The target is a putative bacterial type III restriction-modification system methylation subunit.

Target sequence: MCWKKANLDLFVDNIKPDRTPEDLLFQVMLDWGVDLALPIAKQSIQGKDVFFVDGNVLTACFDASGSIDETFVKELAKLQPLRVVFRDAGFKNSAVKINVEQIFKLMSPVTEVKCI

Starting nanobody, numbered sequentially like the target: DVQLVESGGGLVQPGGSLRLSCAASGRGASKNTYGWFRQAPGKAREFVVAISADGSTLDAVSLEGRFTISRDNAKNTVYLQINSLRPEDTAVYYCASFDGPNPAAFMPAEFYDYWGQGTLVTVSS

Co-folded model of the target and the binder:
């Protein structure tokens, strides 16, 4: 089960449909104490935008279309990020959502997983 | 091992465009990942863009999409198209590569094994 912090819950209470992915990324970085001055890059993986902060420090996918499957999750786990963030609404089904932490425990056990 | 030679640098006016080339040769050149970095005077080297063998790109968000990477596998050449040039884009631009499939999260320079000598871009003030 994906884990949520109380500080991130405060930000989630104010998420509106018009928020940009960069707005969400900066909110997550603030909650996790990640330096906002770190370099940020973006790549399309399986048609979804994926943000990277300072290489593997933070990997974020804010896609909420319900298209995230286990193959996509495993591709991100291969990158061995220190932290990864998904949207709850982005998962294809509840089986993928339940298995996300198990996939990271097996493939990248150092990774802290959050869902928002 | 891969050898990289950049070209296309020069003096350009603000608002202009420039295309840099990186000619790659050697074993694995067609399968490597390529990146562009730049180093302004007195600044640390920074990541600009990268492209994997399958054409996927990784783009620095701070550069606002003004920098586009492409590759021509028939020529083993990688290009950097720079649009809407600003004085702060003045820098030496380096082509770099590393061997292997790229999880395109590797923007730090230390992951790149091969480097060109750089080409200077000067945006007039």
């Amino acid at each position: 089960m994906c884990w949520k912090k109380a500080n991130l819950d405060l930000f989630v209470d104010n998420i509106k449909p018009d928020r940009t992915p960069e707005d969400l990324l900066f909110q997550v970085m603030l909650d996790w104490g990640v330096d906002l001055a770190l370099p940020i890059a973006k790549q399309s993986i399986q048609g979804k935008d994926v943000f990277f902060v300072d290489g593997n420090v933070l990997t974020a996918c804010f896609d909420a279309s319900g298209s995230i499957d286990e193959t996509f999750v495993k591709e991100l786990a291969k990158l061995q990020p220190l932290r990864v963030v998904f949207r709850d609404a982005g998962f294809k089904n509840s089986a993928v959502k339940i298995n996300v932490e198990q996939i990271f425990k097996l493939m990248s056990p150092v990774t802290e997983v959050k869902c928002i | 091992d891969v050898q990289l030679v950049e070209s296309g640098g020069g003096l350009v006016q603000p608002g202009g465009s420039l295309r840099l080339s990186c000619a790659a040769s050697g074993r694995g050149a067609s399968k490597n990942t390529y990146g562009w970095f730049r180093q302004a005077p007195g600044k640390a080297r920074e990541f600009v863009v990268a492209i994997s063998a399958d054409g996927s790109t990784l783009d620095a968000v701070s550069l606002e999409g003004r920098f586009t990477i492409s590759r021509d596998n028939a020529k083993n050449t990688v290009y950097l198209q720079i649009n809407s040039l600003r004085p702060e884009d003045t820098a030496v631009y380096y082509c770099a590569s590393f061997d292997g499939p790229n999880p395109a999260a590797f923007m730090p320079a230390e992951f790149y094994d091969y480097w060109g000598q750089g080409t200077l871009v000067t945006v007039s003030s």

All structures and binding effects described here come from computation, and none has been measured in a laboratory.

Q: What happens if the binder takes S to D at position 56, L to I at 58, D to W at 59 and P to F at 108? In CDR2, S56 grazes target Q43, L58 rests on target A41 and F52, and D59 shares a backbone hydrogen bond with target K42. In CDR3, P108 lies against target G55.

A: The candidate ranks far worse, and the starting sequence remains the working design. No reliable binding pose emerges, so the damage cannot be traced to one mutation.

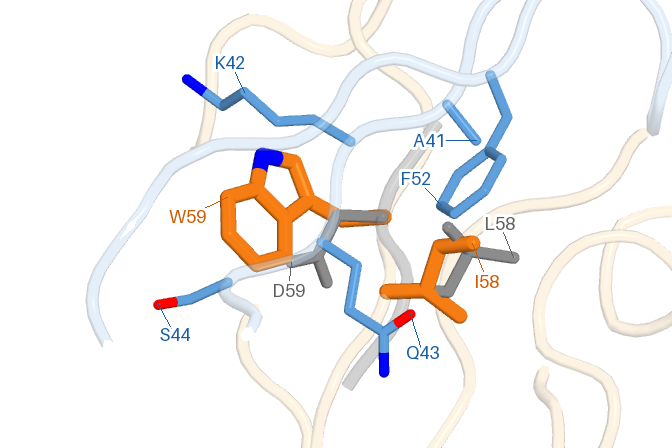
L to I at position 58 and D to W at 59 near target A41, K42 and F52, with old side chains gray, new ones orange and target residues blue. Only one of the repeated predictions is pictured each time, with dashes for its possible hydrogen bonds; the discussion ignores those that don't recur across predictions.

Q: How does the binder fare with L to Y at position 58 and A to S at 105? L58 sits on target A41 and F52, while A105 in CDR3 only brushes target G55 and L79.

A: It is predicted to bind far worse, and both mutations are dropped. Its placement on the target is uncertain. Tyrosine may be too bulky for the leucine's site, though the serine could also contribute.

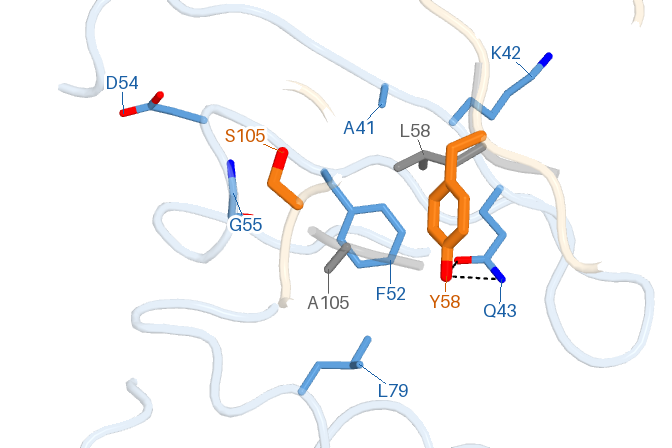
L to Y at position 58 and A to S at 105, with target A41, F52, G55 and L79.

Q: What about P to L at position 103 with A to E at 104? These CDR3 residues lightly touch target L79 and Q43, respectively.

A: The pair underperforms badly in silico and is set aside, with no dependable pose. Replacing a rigid proline and a small alanine with longer side chains might disturb the loop's fit.

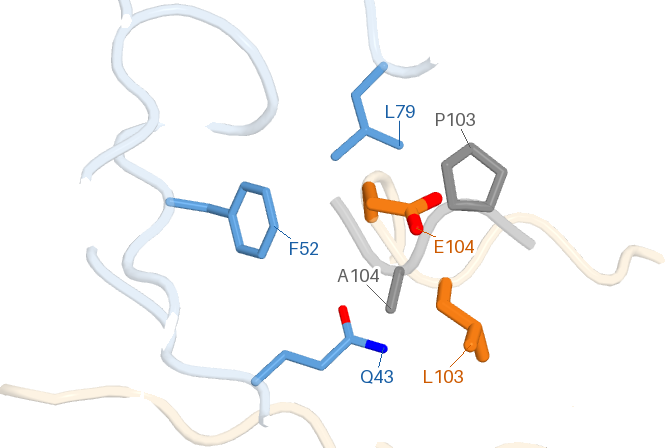
P to L at position 103 and A to E at 104, with target Q43, F52 and L79.

Q: What does P to A at position 103 do alone, where the proline just reaches target L79?

A: It ranks worse, so proline stays. The pose is again uncertain. Alanine offers less surface and restrains the backbone less, and either could matter.

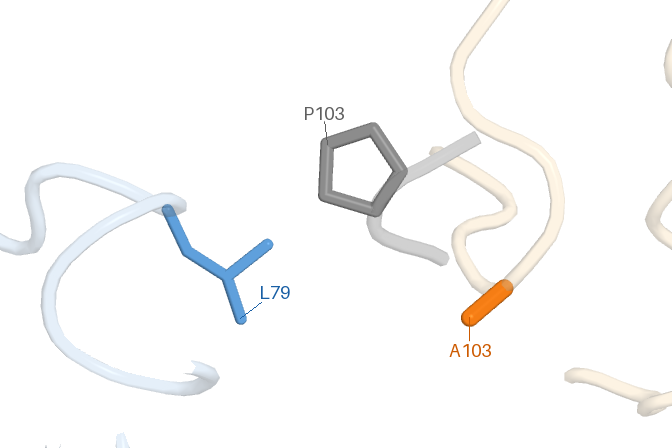
P to A at position 103 near target L79, with the candidate overlaid on the working design's pose.

Q: What follows from P to I at position 108, where the proline rests against target G55?

A: This candidate is predicted to bind far better and becomes the working design. I108 still lies on target G55, and the new contacts appear elsewhere. Binder T57 gains a backbone hydrogen bond to target Q43, while binder N102 settles against target L79 and hydrogen-bonds to its backbone. Replacing this proline may let CDR3 adjust and the whole binder seat better.

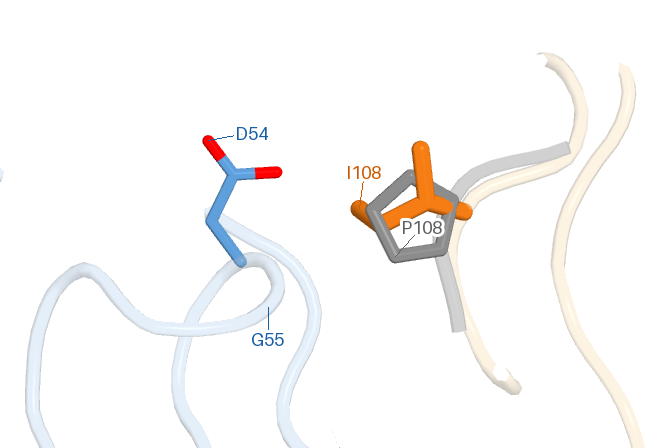
P to I at position 108, with target D54 and G55.

Q: How do P to D at position 101 and F to W at 106 affect the design? Within CDR3, P101 has no lasting target contact, and F106 skims target Q43.

A: Together they are predicted to be helpful, and both join the working design. D101 makes no stable contact and W106 still only skims target Q43, so the contacts do not explain the gain.

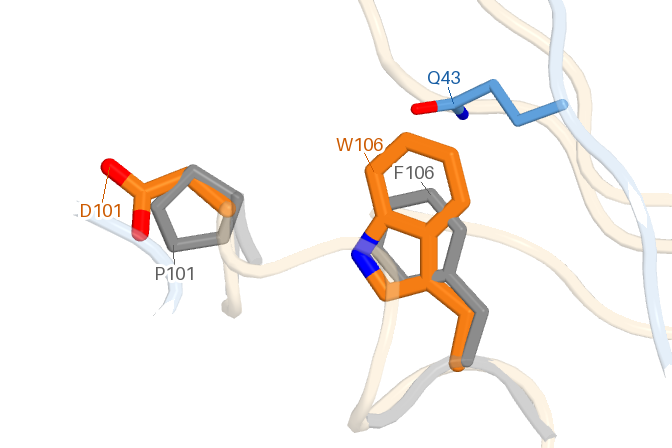
P to D at position 101 and F to W at 106, with target Q43.

Q: What if the binder takes S to T at position 56, T to Y at 57, A to Q at 104 and M to L at 107? S56 brushes target Q43, and T57 hydrogen-bonds to it. A104 nestles against target F52, G55 and N56, while M107 spans target P39, I40, A41, F52, D54 and G55.

A: The combination ranks far worse and is discarded. No trustworthy pose results. Glutamine may crowd the alanine's space, and branched leucine may lack methionine's flexible reach, but neither is tested separately.

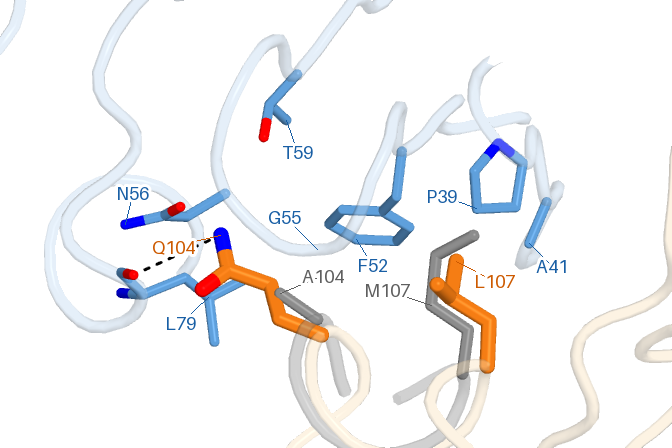
A to Q at position 104 and M to L at 107, with target P39, A41, F52, G55 and N56.

Q: What comes of T to I at position 57 with L to G at 58? T57 has its backbone hydrogen bond to target Q43, and L58 now covers target A41, K42, Q43 and F52.

A: The pair is predicted to be very harmful and is not kept. Both new residues merely graze the target around K42 and Q43. Binder W106 now leans on target Q43, but binder N102 loses its hold on target L79, and binder A104 leaves target G55. Removing leucine's hydrophobic bulk plausibly unsettles both loops, although the isoleucine may share the blame.

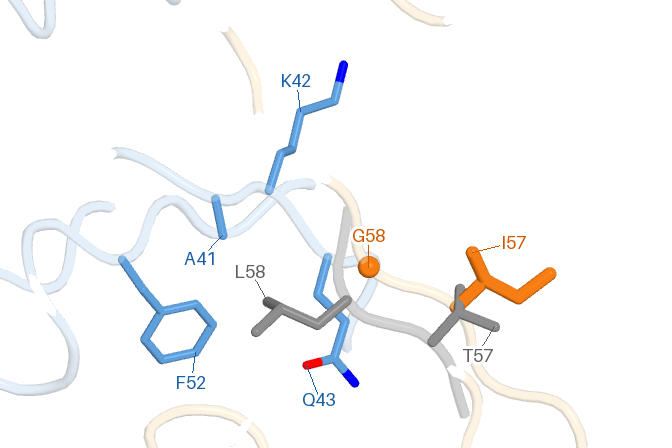
T to I at position 57 and L to G at 58, with target A41, K42, Q43 and F52.

Q: What is the effect of G to S at position 100, a CDR3 site with no persistent target contact?

A: It is predicted to be harmless but brings no gain, so glycine stays. Serine does not engage the target either, which probably explains the tolerance.

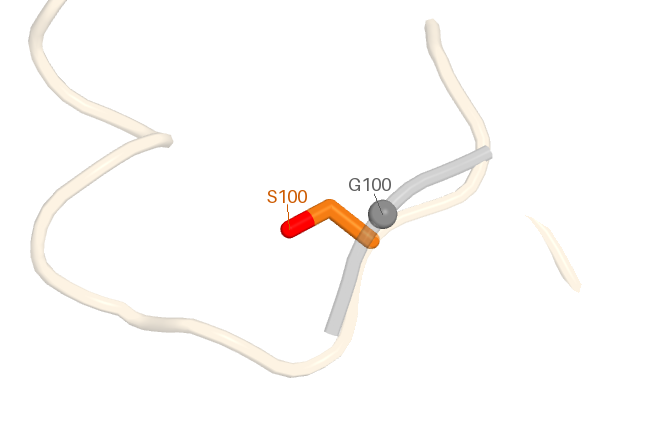
G to S at position 100, with no target residue near enough to show.

Q: Where does a candidate rank with S to G at position 56, L to Y at 58, N to H at 102 and A to N at 104? S56 grazes target Q43, and L58 covers target A41 through Q43 and F52. N102 hydrogen-bonds to the backbone of target L79, and A104 meets target F52, G55 and N56.

A: It ranks far worse, leaving the working design unchanged. It cannot be placed reliably on the target. Three contact residues grow at once, so crowding is a reasonable guess.

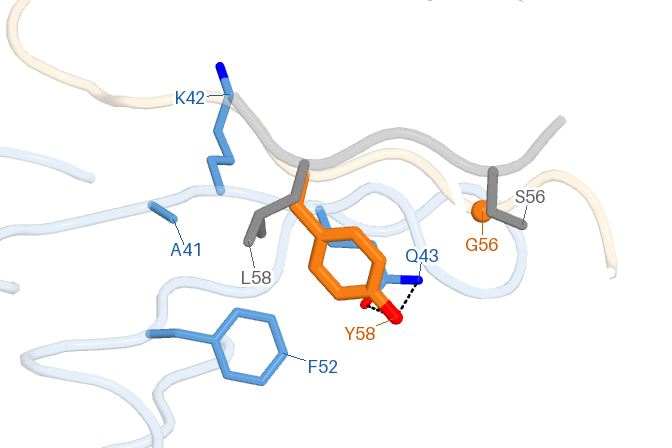
S to G at position 56 and L to Y at 58, with target A41, K42, Q43 and F52.

Q: And D to W at position 59, N to L at 102, A to Y at 104 and M to Y at 107? D59 and N102 hydrogen-bond to the target backbone at K42 and L79, respectively. A104 and M107 both lie on the patch around target F52 and G55.

A: This set underperforms severely in silico and is rejected, with no convincing pose. Leucine's side chain cannot hydrogen-bond, and three new aromatic side chains may not fit, but the effects cannot be separated.

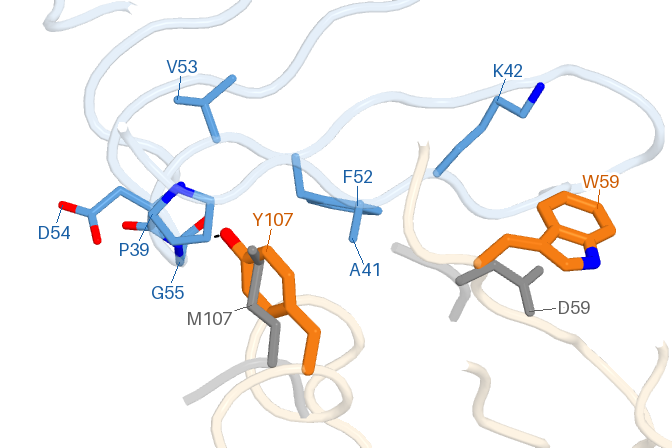
D to W at position 59 and M to Y at 107, with target P39, A41, K42, F52 and G55.

Q: How does P to M at position 103 turn out, now that the proline sits against target Q43, F52 and L79?

A: The candidate is predicted to bind far worse, and proline is retained. Methionine keeps those neighbors and adds target I45, while binder L58 loses contact with target Q43. The long side chain may nudge the interface out of alignment, so an added contact need not be a benefit.

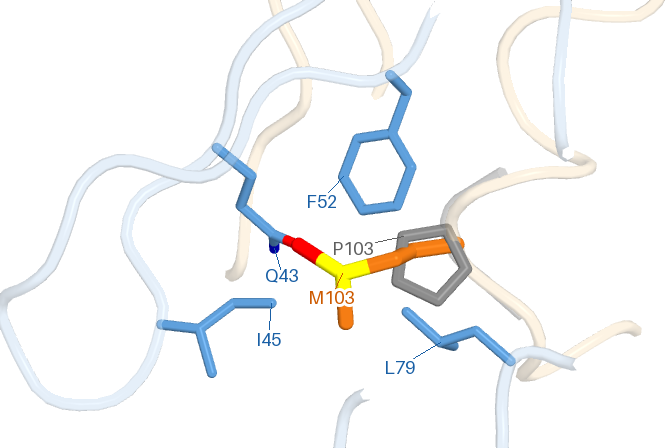
P to M at position 103, with target Q43, I45, F52 and L79.

Q: What happens with D to A at position 101, where the aspartate has no stable partner on the target?

A: The candidate ranks about the same, and D101 remains. Alanine finds no partner either, and the result suggests that the negative charge matters little here.

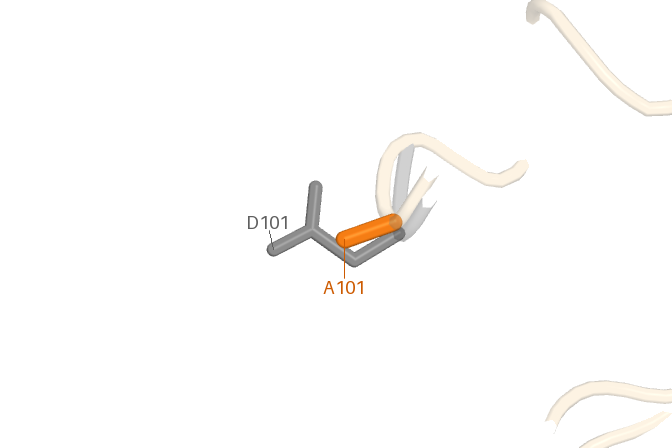
D to A at position 101, with no target residue within drawing range.

Q: What results from A to V at position 29, P to N at 103, A to R at 105 and I to K at 108? Neither A29 in CDR1 nor A105 holds a target contact. P103 rests on target Q43, F52 and L79, and I108 on target G55.

A: The candidate outperforms the working design in silico and replaces it. N103 gives up target F52 but stays against target Q43 and L79, adding a hydrogen bond to Q43. K108 lies along target D54 and G55 and forms a salt bridge with D54. V29 and R105 make no lasting contact. The new polar pairings are the likely source of the gain, though no mutation can be credited alone.

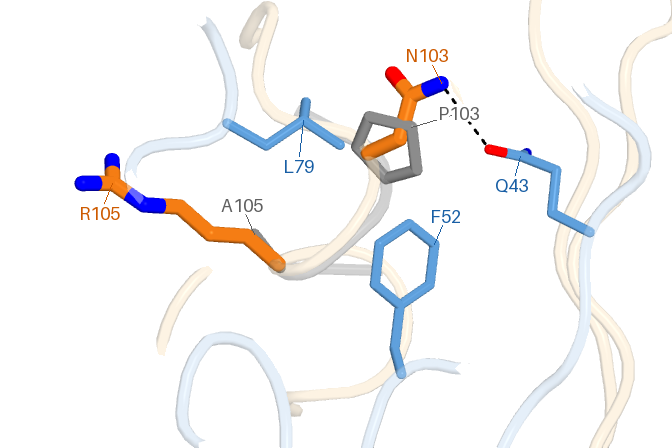
P to N at position 103 and A to R at 105, with target Q43, F52 and L79.

Q: What does N to V at position 103 do, given that the asparagine hydrogen-bonds to target Q43 and touches target L79?

A: Predicted binding is about unchanged, so asparagine stays. Valine loses the hydrogen bond but fits against target Q43, F52 and L79, and binder A104 regains target N56. Nonpolar contact from a similarly sized side chain seems to compensate.

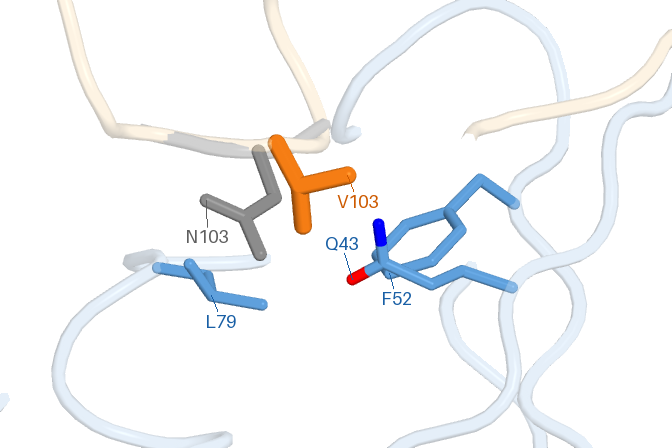
N to V at position 103, with target Q43, F52 and L79.

The best design overall carries V29, D101, N103, R105, W106 and K108. It ranks far better than the start, and its interface is predicted with confidence.

Final sequence: DVQLVESGGGLVQPGGSLRLSCAASGRGVSKNTYGWFRQAPGKAREFVVAISADGSTLDAVSLEGRFTISRDNAKNTVYLQINSLRPEDTAVYYCASFDGDNNARWMKAEFYDYWGQGTLVTVSS

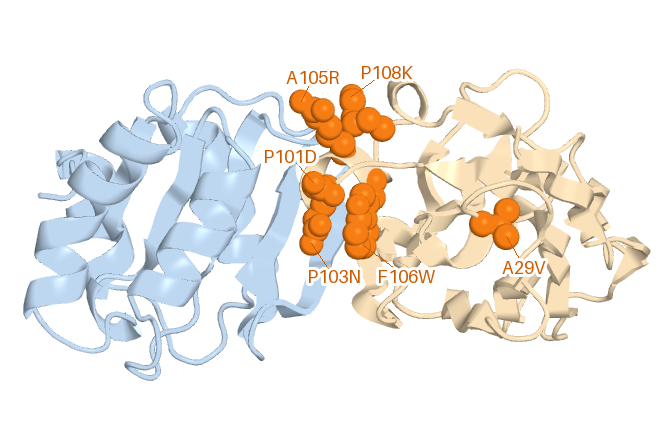
The final complex, with the target pale blue, the binder pale orange and side chains that differ from the start as orange spheres.

The predictions favor a binder that pairs with the target's strand through backbone hydrogen bonds, from binder T57, D59 and V61 to target Q43, K42 and I40, respectively. They also favor hydrophobic cover around target A41 and F52, supplied by binder L58 and M107 with framework F47 and V61.

In CDR3, the favored pattern is asparagine at 102 to meet the backbone of target L79, a small alanine at 104, and a compact, medium-sized residue at 103, such as asparagine, valine or proline. At 108, isoleucine ranks far above proline, and the best design has a lysine that reaches target D54. Binder positions 100 and 101 tolerate the small substitutions tried.

The predictions argue against alanine and especially methionine at binder position 103. They also discourage replacing L58 or M107 and enlarging N102 or A104, although those warnings rest on candidates that changed several residues together.